The target is the sensory transduction protein regX3 from Pirellulaceae.

Target sequence: MSAPLILIAEDNPGLARVLSYKLRASGFQTSVANDGTAAWQQFQDCQPDAVLSDHEMPGMTGVELCEQIRRSTTHAGVPFILVTGRQLELQATGIVEQLDIQALFAKPFSPKDIVRTLQQCLPSNVTPATPLS

Starting minibinder sequence: NNDDEAKEMKEIFEELKKEFKNDKYNPEFWFELFKDIYEDFMEEGEASDEDKREIRRMFERIKKIFEDIIKERAQ

Predicted starting complex, target first:
Amino acid sequence: MSAPLILIAEDNPGLARVLSYKLRASGFQTSVANDGTAAWQQFQDCQPDAVLSDHEMPGMTGVELCEQIRRSTTHAGVPFILVTGRQLELQATGIVEQLDIQALFAKPFSPKDIVRTLQQCLPSNVTPATPLS
Amino acid sequence: NNDDEAKEMKEIFEELKKEFKNDKYNPEFWFELFKDIYEDFMEEGEASDEDKREIRRMFERIKKIFEDIIKERAQ
Repeated sequence: MSAPLILIAEDNPGLARVLSYKLRASGFQTSVANDGTAAWQQFQDCQPDAVLSDHEMPGMTGVELCEQIRRSTTHAGVPFILVTGRQLELQATGIVEQLDIQALFAKPFSPKDIVRTLQQCLPSNVTPATPLS
Repeated sequence: NNDDEAKEMKEIFEELKKEFKNDKYNPEFWFELFKDIYEDFMEEGEASDEDKREIRRMFERIKKIFEDIIKERAQ
């Protein structure tokens, strides 16, 4: 059974390490980018099964990263989870619905809630060993 | 492997300790993160008893730091 790959875009190094550890302990694989530009490059390189992104990153914000992803040709519909210190302001803009953002978490957040959301939004891929005939 | 996992946990604890000491506005968030990953590590069963004891001692020290921050905040 292959583990889903989660791209983590987070510019706080300590938080990025905790999120990576927590997701790996929960059965995911992770790739970490410390800014939005690196996250966009890694998204193209690894084509993750979901993206977990902070909004407040230098250069490209989490919303801008999501916009880039939604315009891509092969992975436009990837589940995208956004974390922000300004949840109410972002919700008021309608951007979450406009970009089909799977979930918006305020800081401070619970890592368990992120894991639950990822588990709910990832397709249940049956391994090739499942009999169908 | 088990050695790599214990080494990674020690590195995470050192990094989080820096964030914890420096973030007076949200020490409860950082402590809950510590506790959450500590419990995951202790429940996995992959690390040696010696590594688990070392990680437990690190967590207890972090808990003391958290308690001191909360006490100082009440001043």

All structures and outcomes here are computed predictions, not laboratory measurements.

## Candidate 1

In the binder, Met9 of helix 1 rests against target Tyr21, Ile37 of helix 2 meets Val18 and Tyr21, and loop residue Asn26 has no consistent partner. What follows from Met9Gly, Asn26Ser and Ile37Lys?

Computed binding falls sharply, and the starting design remains the current lead. No reliable binding arrangement emerges. Glycine removes a hydrophobic side chain and lysine brings charge to a nonpolar patch, so either could be responsible.

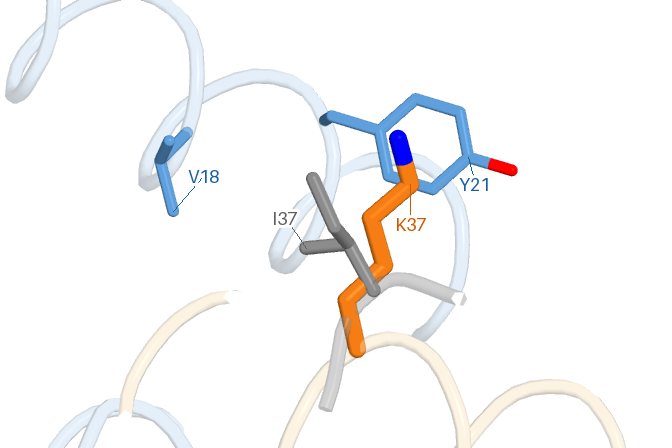
Ile37Lys beside target Val18 and Tyr21, with the old side chain gray, the new one orange and target residues blue. In every panel, a dashed line is a polar contact in that particular model; a bond that most other predictions lack is treated as absent in the text.

## Candidate 2

Binder Asp36 forms a salt bridge with target Lys22, next to Ile37's contacts with Val18 and Tyr21. How do Asp36Tyr and Ile37Trp fare?

The pair is expected to hurt and is dropped. Tyr36 reaches target Phe109 and Pro111, while Trp37 spreads over Val18, Leu19, Tyr21, Lys22 and Pro111. Despite this wider coverage, the Lys22 bridge is gone and binder Met9 leaves Tyr21, suggesting that the bulk shifts the fit.

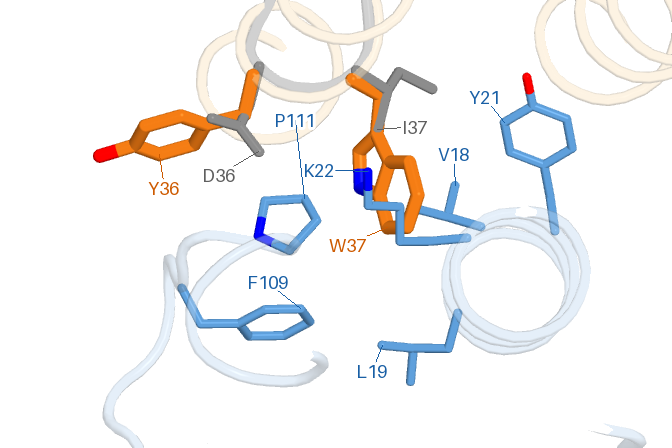
Ile37Trp and Asp36Tyr near target Val18, Leu19, Tyr21, Lys22, Phe109 and Pro111, with the old binder overlaid on the new pose.

## Candidate 3

On the binder, Glu15 in helix 1 touches target Gly14. In helix 2, Phe29 contacts target Leu15, Pro108 and Phe109, and Asp40 pairs with Lys22. What do Glu15Leu, Phe29Trp and Asp40Thr do?

Computed binding goes up, making this the current lead. Binder Leu15 lies against Gly14 and Arg17. Trp29 keeps Pro108 and Phe109 and hydrogen-bonds to the Phe109 backbone, which a phenylalanine side chain cannot do. Thr40 touches Tyr21 and hydrogen-bonds to Lys22. Each could plausibly contribute.

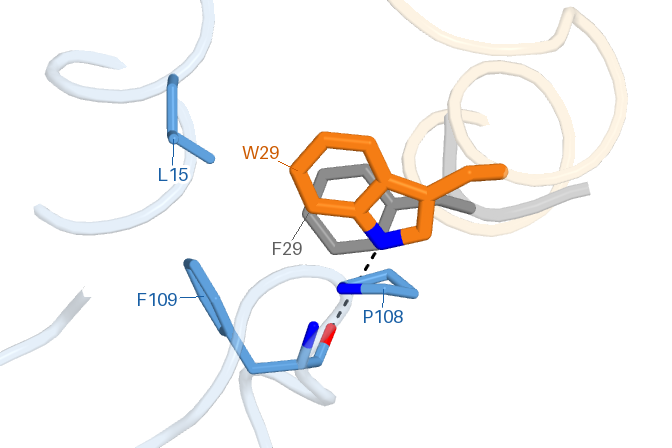
Phe29Trp beside target Leu15, Pro108 and Phe109.

## Candidate 4

Binder Glu19, in helix 1, hydrogen-bonds to target Asn12, while Ile37 still covers Val18 and Tyr21. What happens with Glu19Ser and Ile37Glu?

The mutations are predicted to destabilize the complex severely and are discarded. The binder finds no dependable placement. Serine may be too short to reach Asn12, and burying glutamate against Val18 is probably costly.

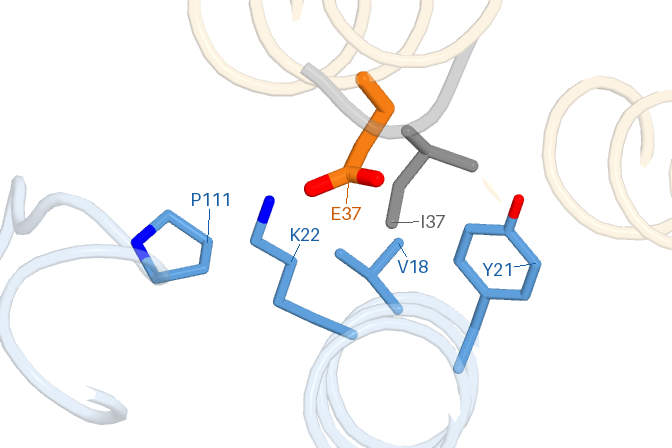
Ile37Glu with target Val18, Tyr21, Lys22 and Pro111.

## Candidate 5

Binder Glu11, in helix 1, makes a salt bridge to target Arg17. What is the effect of Glu11Arg together with Ile37Met, at the Val18 and Tyr21 contact?

This candidate is predicted to bind more weakly, so the lead stands. Met37 keeps isoleucine's partners, but Arg11 puts positive charge beside Arg17, and binder Glu8 loses its bridge to Arg24. Repulsion replacing attraction is a likely cause.

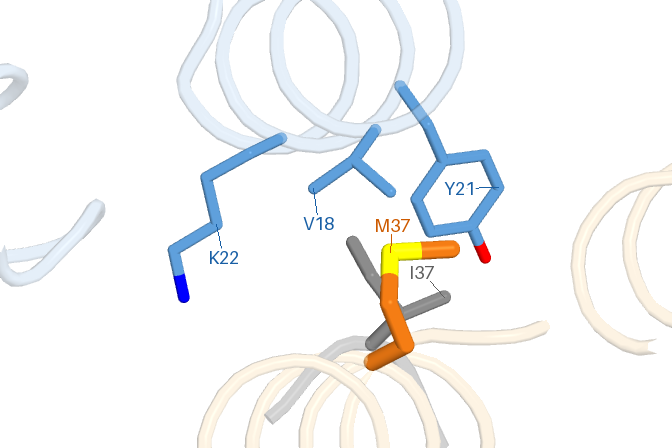
Ile37Met near target Val18, Tyr21 and Lys22.

## Candidate 6

Binder Leu15 contacts target Gly14 and Arg17, Leu16 contacts Gly14 and Val18, and Phe41 in helix 2 grazes Tyr21. Where do Leu15Tyr, Leu16Met and Phe41Val lead?

Computed binding goes down, and none is kept. Tyr15 adds target Pro13 and Val41 settles against Tyr21, but Met16 has no lasting contact and binder Met9 slips off Tyr21. The lost hydrophobic packing may outweigh the additions.

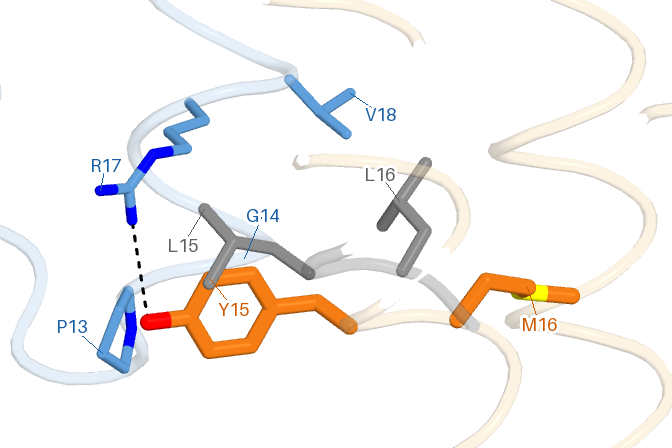
Leu15Tyr and Leu16Met beside target Pro13, Gly14, Arg17 and Val18.

## Candidate 7

Binder Ile37 sits against target Val18 and Tyr21, and Glu44, farther along helix 2, only brushes Ala25. How does the complex respond to Ile37Val and Glu44Lys?

The pair is expected to help and becomes the current lead. Val37 retains Val18, while Lys44 skims target Ala25 and Ser26. Binder Asp36 and Thr40 now nestle against Lys22. The smaller valine may let helix 2 seat more closely, though the charge reversal could also matter.

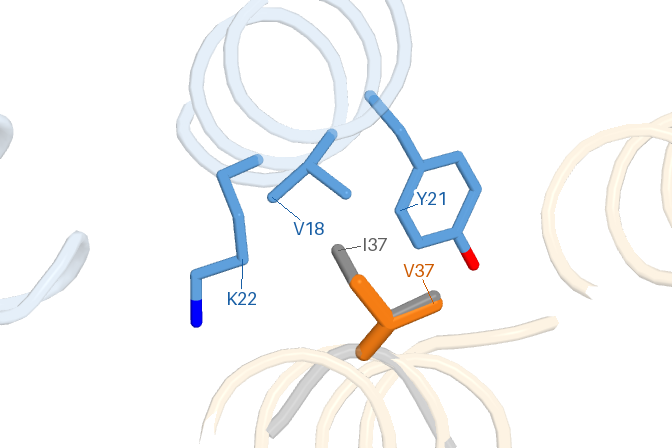
Ile37Val with target Val18, Tyr21 and Lys22.

## Candidate 8

Binder Leu15 now covers target Pro13, Gly14 and Arg17, and Glu19 hydrogen-bonds to Asn12. What comes of Leu15Phe and Glu19Leu?

Predicted binding is much weaker, leaving the lead unchanged. Phe15 keeps the same partners, but Leu19 hardly reaches Asn12, and binder Thr40 loses its packing against Lys22. A leucine side chain cannot hydrogen-bond, which may account for much of the decline.

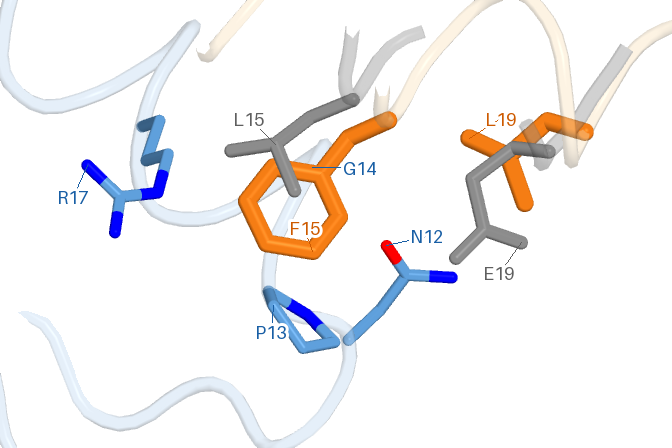
Leu15Phe and Glu19Leu near target Asn12, Pro13, Gly14 and Arg17.

## Candidate 9

Starting from those same contacts, binder Leu15 with target Pro13, Gly14 and Arg17 and Glu19 with Asn12, what do Leu15Asn and Glu19Arg produce?

Computed binding drops steeply, and both are set aside. Asn15 retains only Gly14, and Arg19 makes just a glancing contact with Asn12. Arginine can donate hydrogen bonds but forms none here, hinting that Asn12 favors an acceptor. The reduced coverage at position 15 may also count.

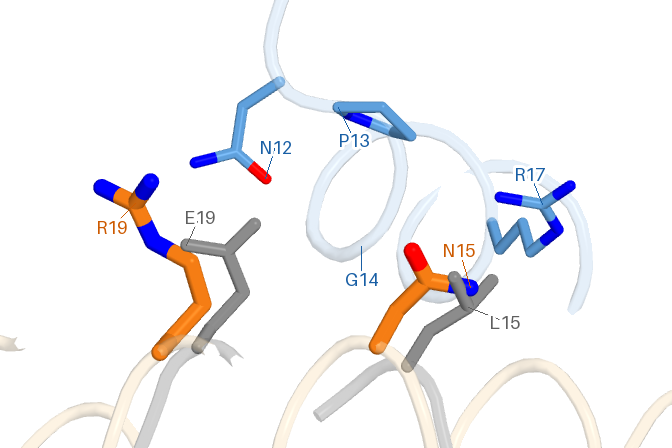
Leu15Asn and Glu19Arg near target Asn12, Pro13, Gly14 and Arg17.

## Candidate 10

Binder Met9 leans on target Tyr21, while loop residue Asp23 has no regular target partner. What do Met9Val and Asp23Asn change?

This candidate is predicted to bind more tightly and takes over as the current lead. Val9 still meets Tyr21, Asn23 stays clear of the target, and binder Thr40 loses its packing against Lys22. These contacts do not explain the gain.

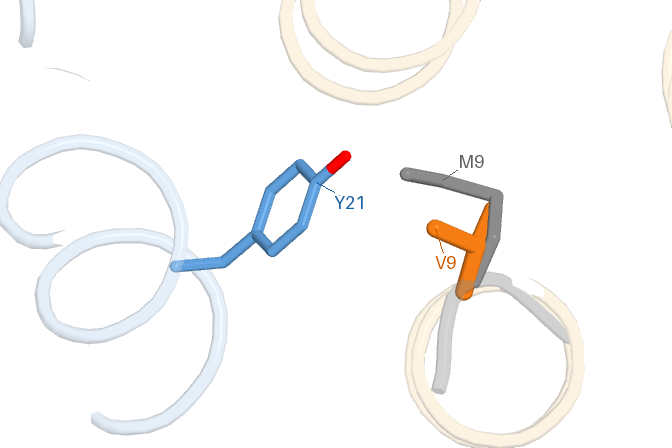
Met9Val beside target Tyr21.

## Candidate 11

Early in helix 1, binder Glu5 lies against target Tyr21 and hydrogen-bonds to it, and Glu8 bridges to Arg24. How do Glu5Ile and Glu8Asp compare?

They are predicted to destabilize the complex and are not retained. Asp8 bridges to both Arg17 and Arg24, but Ile5 scarcely contacts Tyr21. Losing the hydrogen bond to the tyrosine may cost more than the added charge pairing returns.

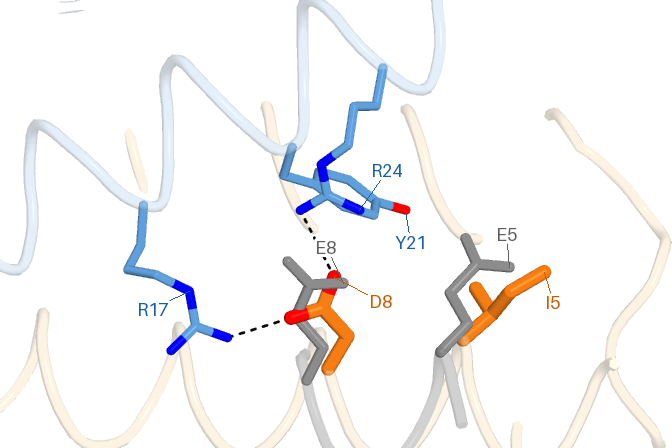
Glu8Asp and Glu5Ile with target Arg17, Tyr21 and Arg24.

## Candidate 12

Binder Trp29 lies across target Leu15, Lys107, Pro108 and Phe109, bonding to the Phe109 backbone. Leu33, a turn away, touches Pro111, and Glu5 bonds to Tyr21. What results from Glu5Asp, Trp29Met and Leu33Lys?

A large loss of binding is predicted, so the lead holds. Asp5 loses Tyr21, Met29 merely brushes Pro108, and Lys33 trades Pro111 for target Leu15. Both helices give up hydrogen bonds and packing, which probably explains the size of the drop.

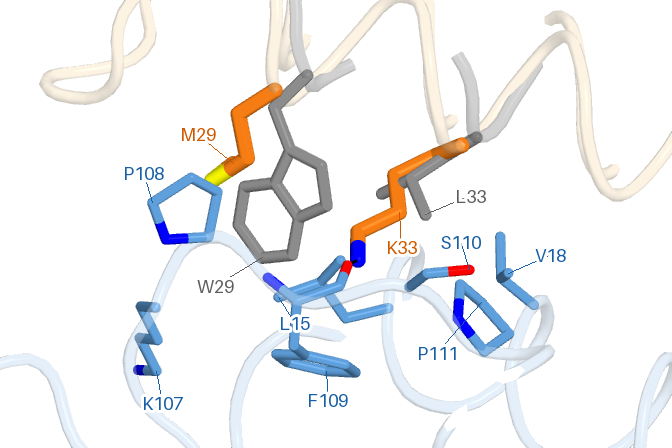
Trp29Met and Leu33Lys among target Leu15, Val18, Lys107, Pro108, Phe109, Ser110 and Pro111.

## Candidate 13

Binder Glu8 and Asp36 form salt bridges with target Arg24 and Lys22, respectively. What happens under Glu8Met and Asp36Lys?

The mutations are expected to hurt badly and are dropped. Met8 finds Tyr21, but Lys36 makes no stable contact and both bridges vanish. This basic stretch of the target seems to favor acidic partners, and Lys22 may repel the new lysine.

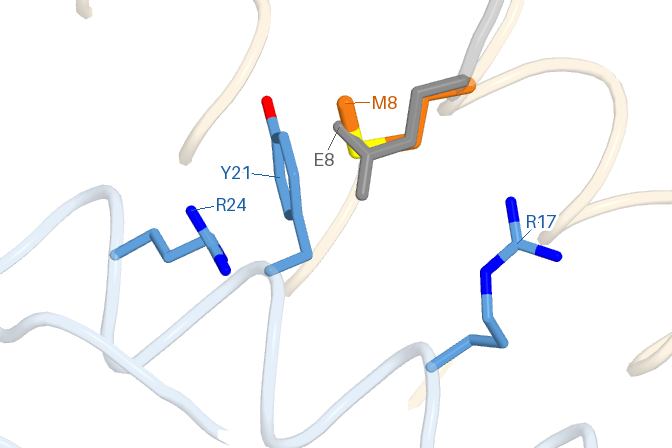
Glu8Met near target Arg17, Tyr21 and Arg24.

## Candidate 14

Binder Glu11 pairs with target Arg17, and its neighbor Ile12 touches Arg17 and Tyr21. What is the effect of Glu11Asp and Ile12Thr?

Computed binding is about the same, and the lead is kept. Asp11 only grazes Arg17 and Thr12 lets go of Tyr21, while binder Phe41 gains contact with that ring. Either this compensates or the lost contacts matter little. The Glu11 bridge therefore looks dispensable, so candidate 5 may have suffered more from repulsion or from Met37.

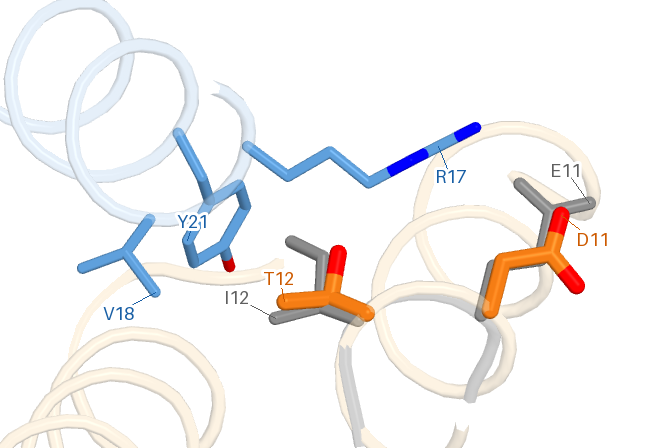
Ile12Thr and Glu11Asp beside target Arg17, Val18 and Tyr21.

## Candidate 15

Binder Asp36 bridges to target Lys22, while Thr40 hydrogen-bonds to that lysine and touches Tyr21. How do Asp36Tyr and Thr40Phe fare?

Computed binding goes far down, and neither is adopted. Tyr36 hydrogen-bonds to Lys22 and reaches target Pro111 and Lys112, while Phe40 meets Tyr21 and Ala25. As in candidate 2, new aromatic contacts apparently cannot replace the charge pairing with Lys22.

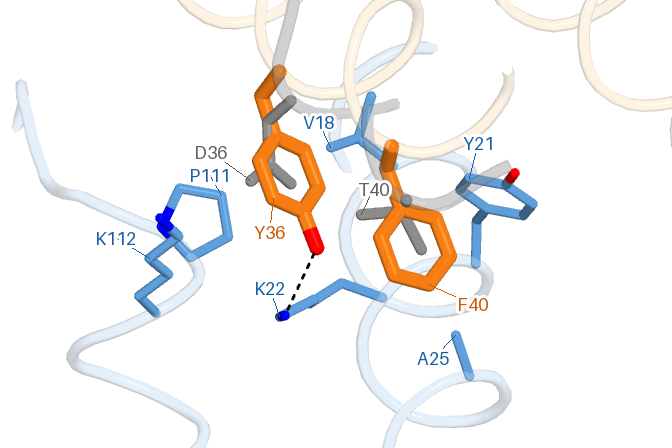
Asp36Tyr and Thr40Phe with target Val18, Tyr21, Lys22, Ala25, Pro111 and Lys112.

## Candidate 16

Binder Glu19 bonds to target Asn12, Leu33 rests on Pro111, and Phe41 lightly contacts Tyr21. What do Glu19Tyr, Leu33Lys and Phe41Tyr bring?

This candidate is predicted to bind far more weakly and is discarded. Its position on the target is uncertain. Losing Glu19 and placing charge at position 33 both echo earlier large declines, but their effects cannot be separated.

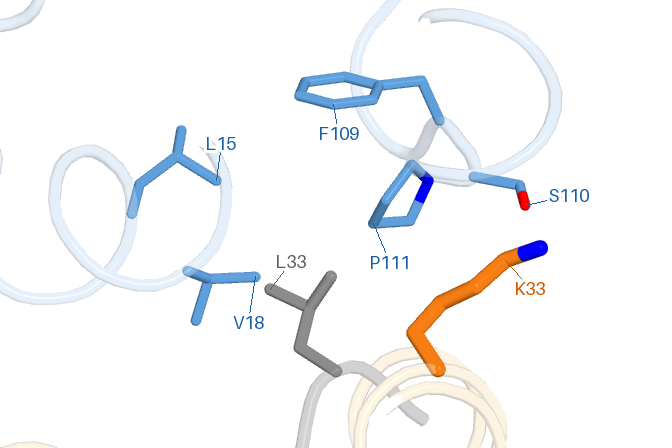
Leu33Lys near target Leu15, Val18, Phe109, Ser110 and Pro111, with the variant overlaid on the earlier design's pose.

## Candidate 17

Binder Ile12 lies against target Arg17 and Tyr21, and Phe41 sits at the fringe of Tyr21. What follows from Ile12Tyr and Phe41Lys?

The pair is predicted to destabilize the complex greatly, and the lead stays. No trustworthy arrangement is found. Position 12 tolerated the smaller threonine, so tyrosine may crowd it, while Lys41 could disturb the binder's own hydrophobic packing.

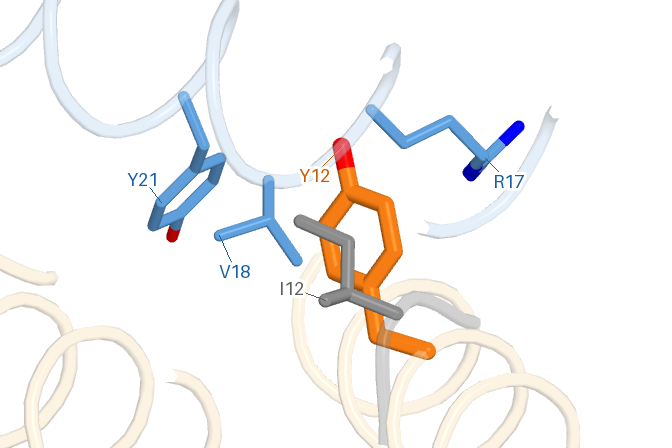
Ile12Tyr beside target Arg17, Val18 and Tyr21.

## Candidate 18

Binder Glu11 bridges to target Arg17 from within helix 1, and Leu33 contacts Pro111. What do Glu11Pro and Leu33Asn do?

They are expected to hurt severely and are not kept. The binder cannot be placed with confidence. Proline tends to break helices, and asparagine is probably a poor match for the nonpolar surface around Pro111.

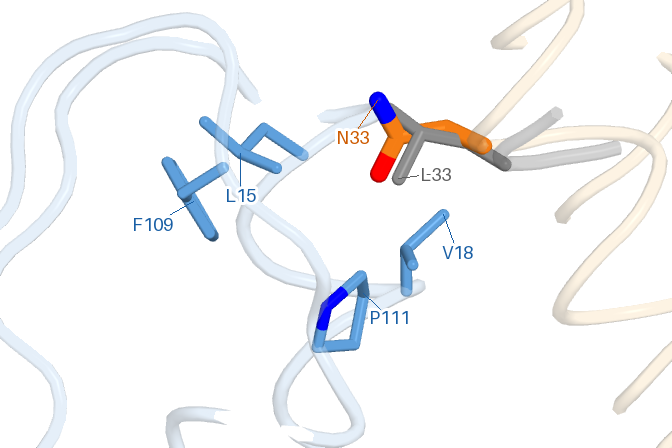
Leu33Asn with target Leu15, Val18, Phe109 and Pro111.

## What the predictions favor

The best design is candidate 10, carrying Met9Val, Glu15Leu, Asp23Asn, Phe29Trp, Ile37Val, Asp40Thr and Glu44Lys. It has a confidently modelled interface and is predicted to bind far more tightly than the starting design.

Final sequence: NNDDEAKEVKEIFELLKKEFKNNKYNPEWWFELFKDVYETFMEKGEASDEDKREIRRMFERIKKIFEDIIKERAQ

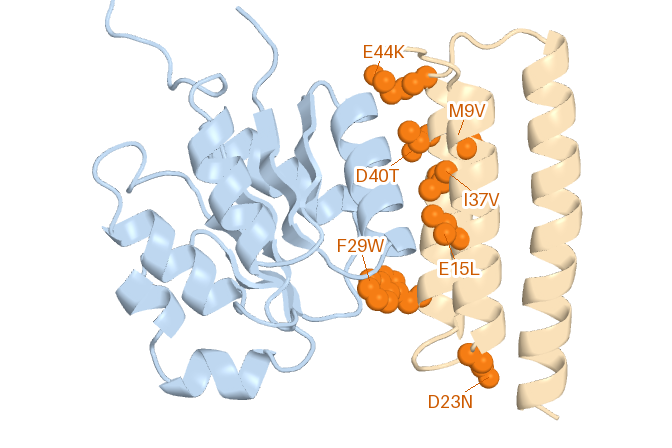
The final complex, with the target pale blue, the binder pale orange and side chains that differ from the start as orange spheres.

Every candidate combined mutations, so preferences at individual positions are inferences. Along the target helix bearing Gly14, Val18 and Tyr21, the predictions favor modest aliphatic side chains on the binder: Val9, Ile12, Leu15, Leu16 and Val37, with threonine tolerated at 12. At the neighboring patch, they favor binder Trp29 against target Pro108 and Phe109, with its hydrogen bond to the backbone, and Leu33 against Pro111.

Around this nonpolar center, they favor binder Glu19 for target Asn12, Glu5 for Tyr21, an acid at 8 for Arg24, and Asp36 with the small, polar Thr40 for Lys22. Binder Glu11 suits Arg17, though its salt bridge appears less important.

The changes to avoid are charged or polar residues at binder positions 33 and 37, positive charges facing target Arg17 or Lys22, and glycine or proline within helix 1. Aromatic rings at 12, 15, 36, 37 or 40 also accompany weaker predicted binding, even where they touch more of the target.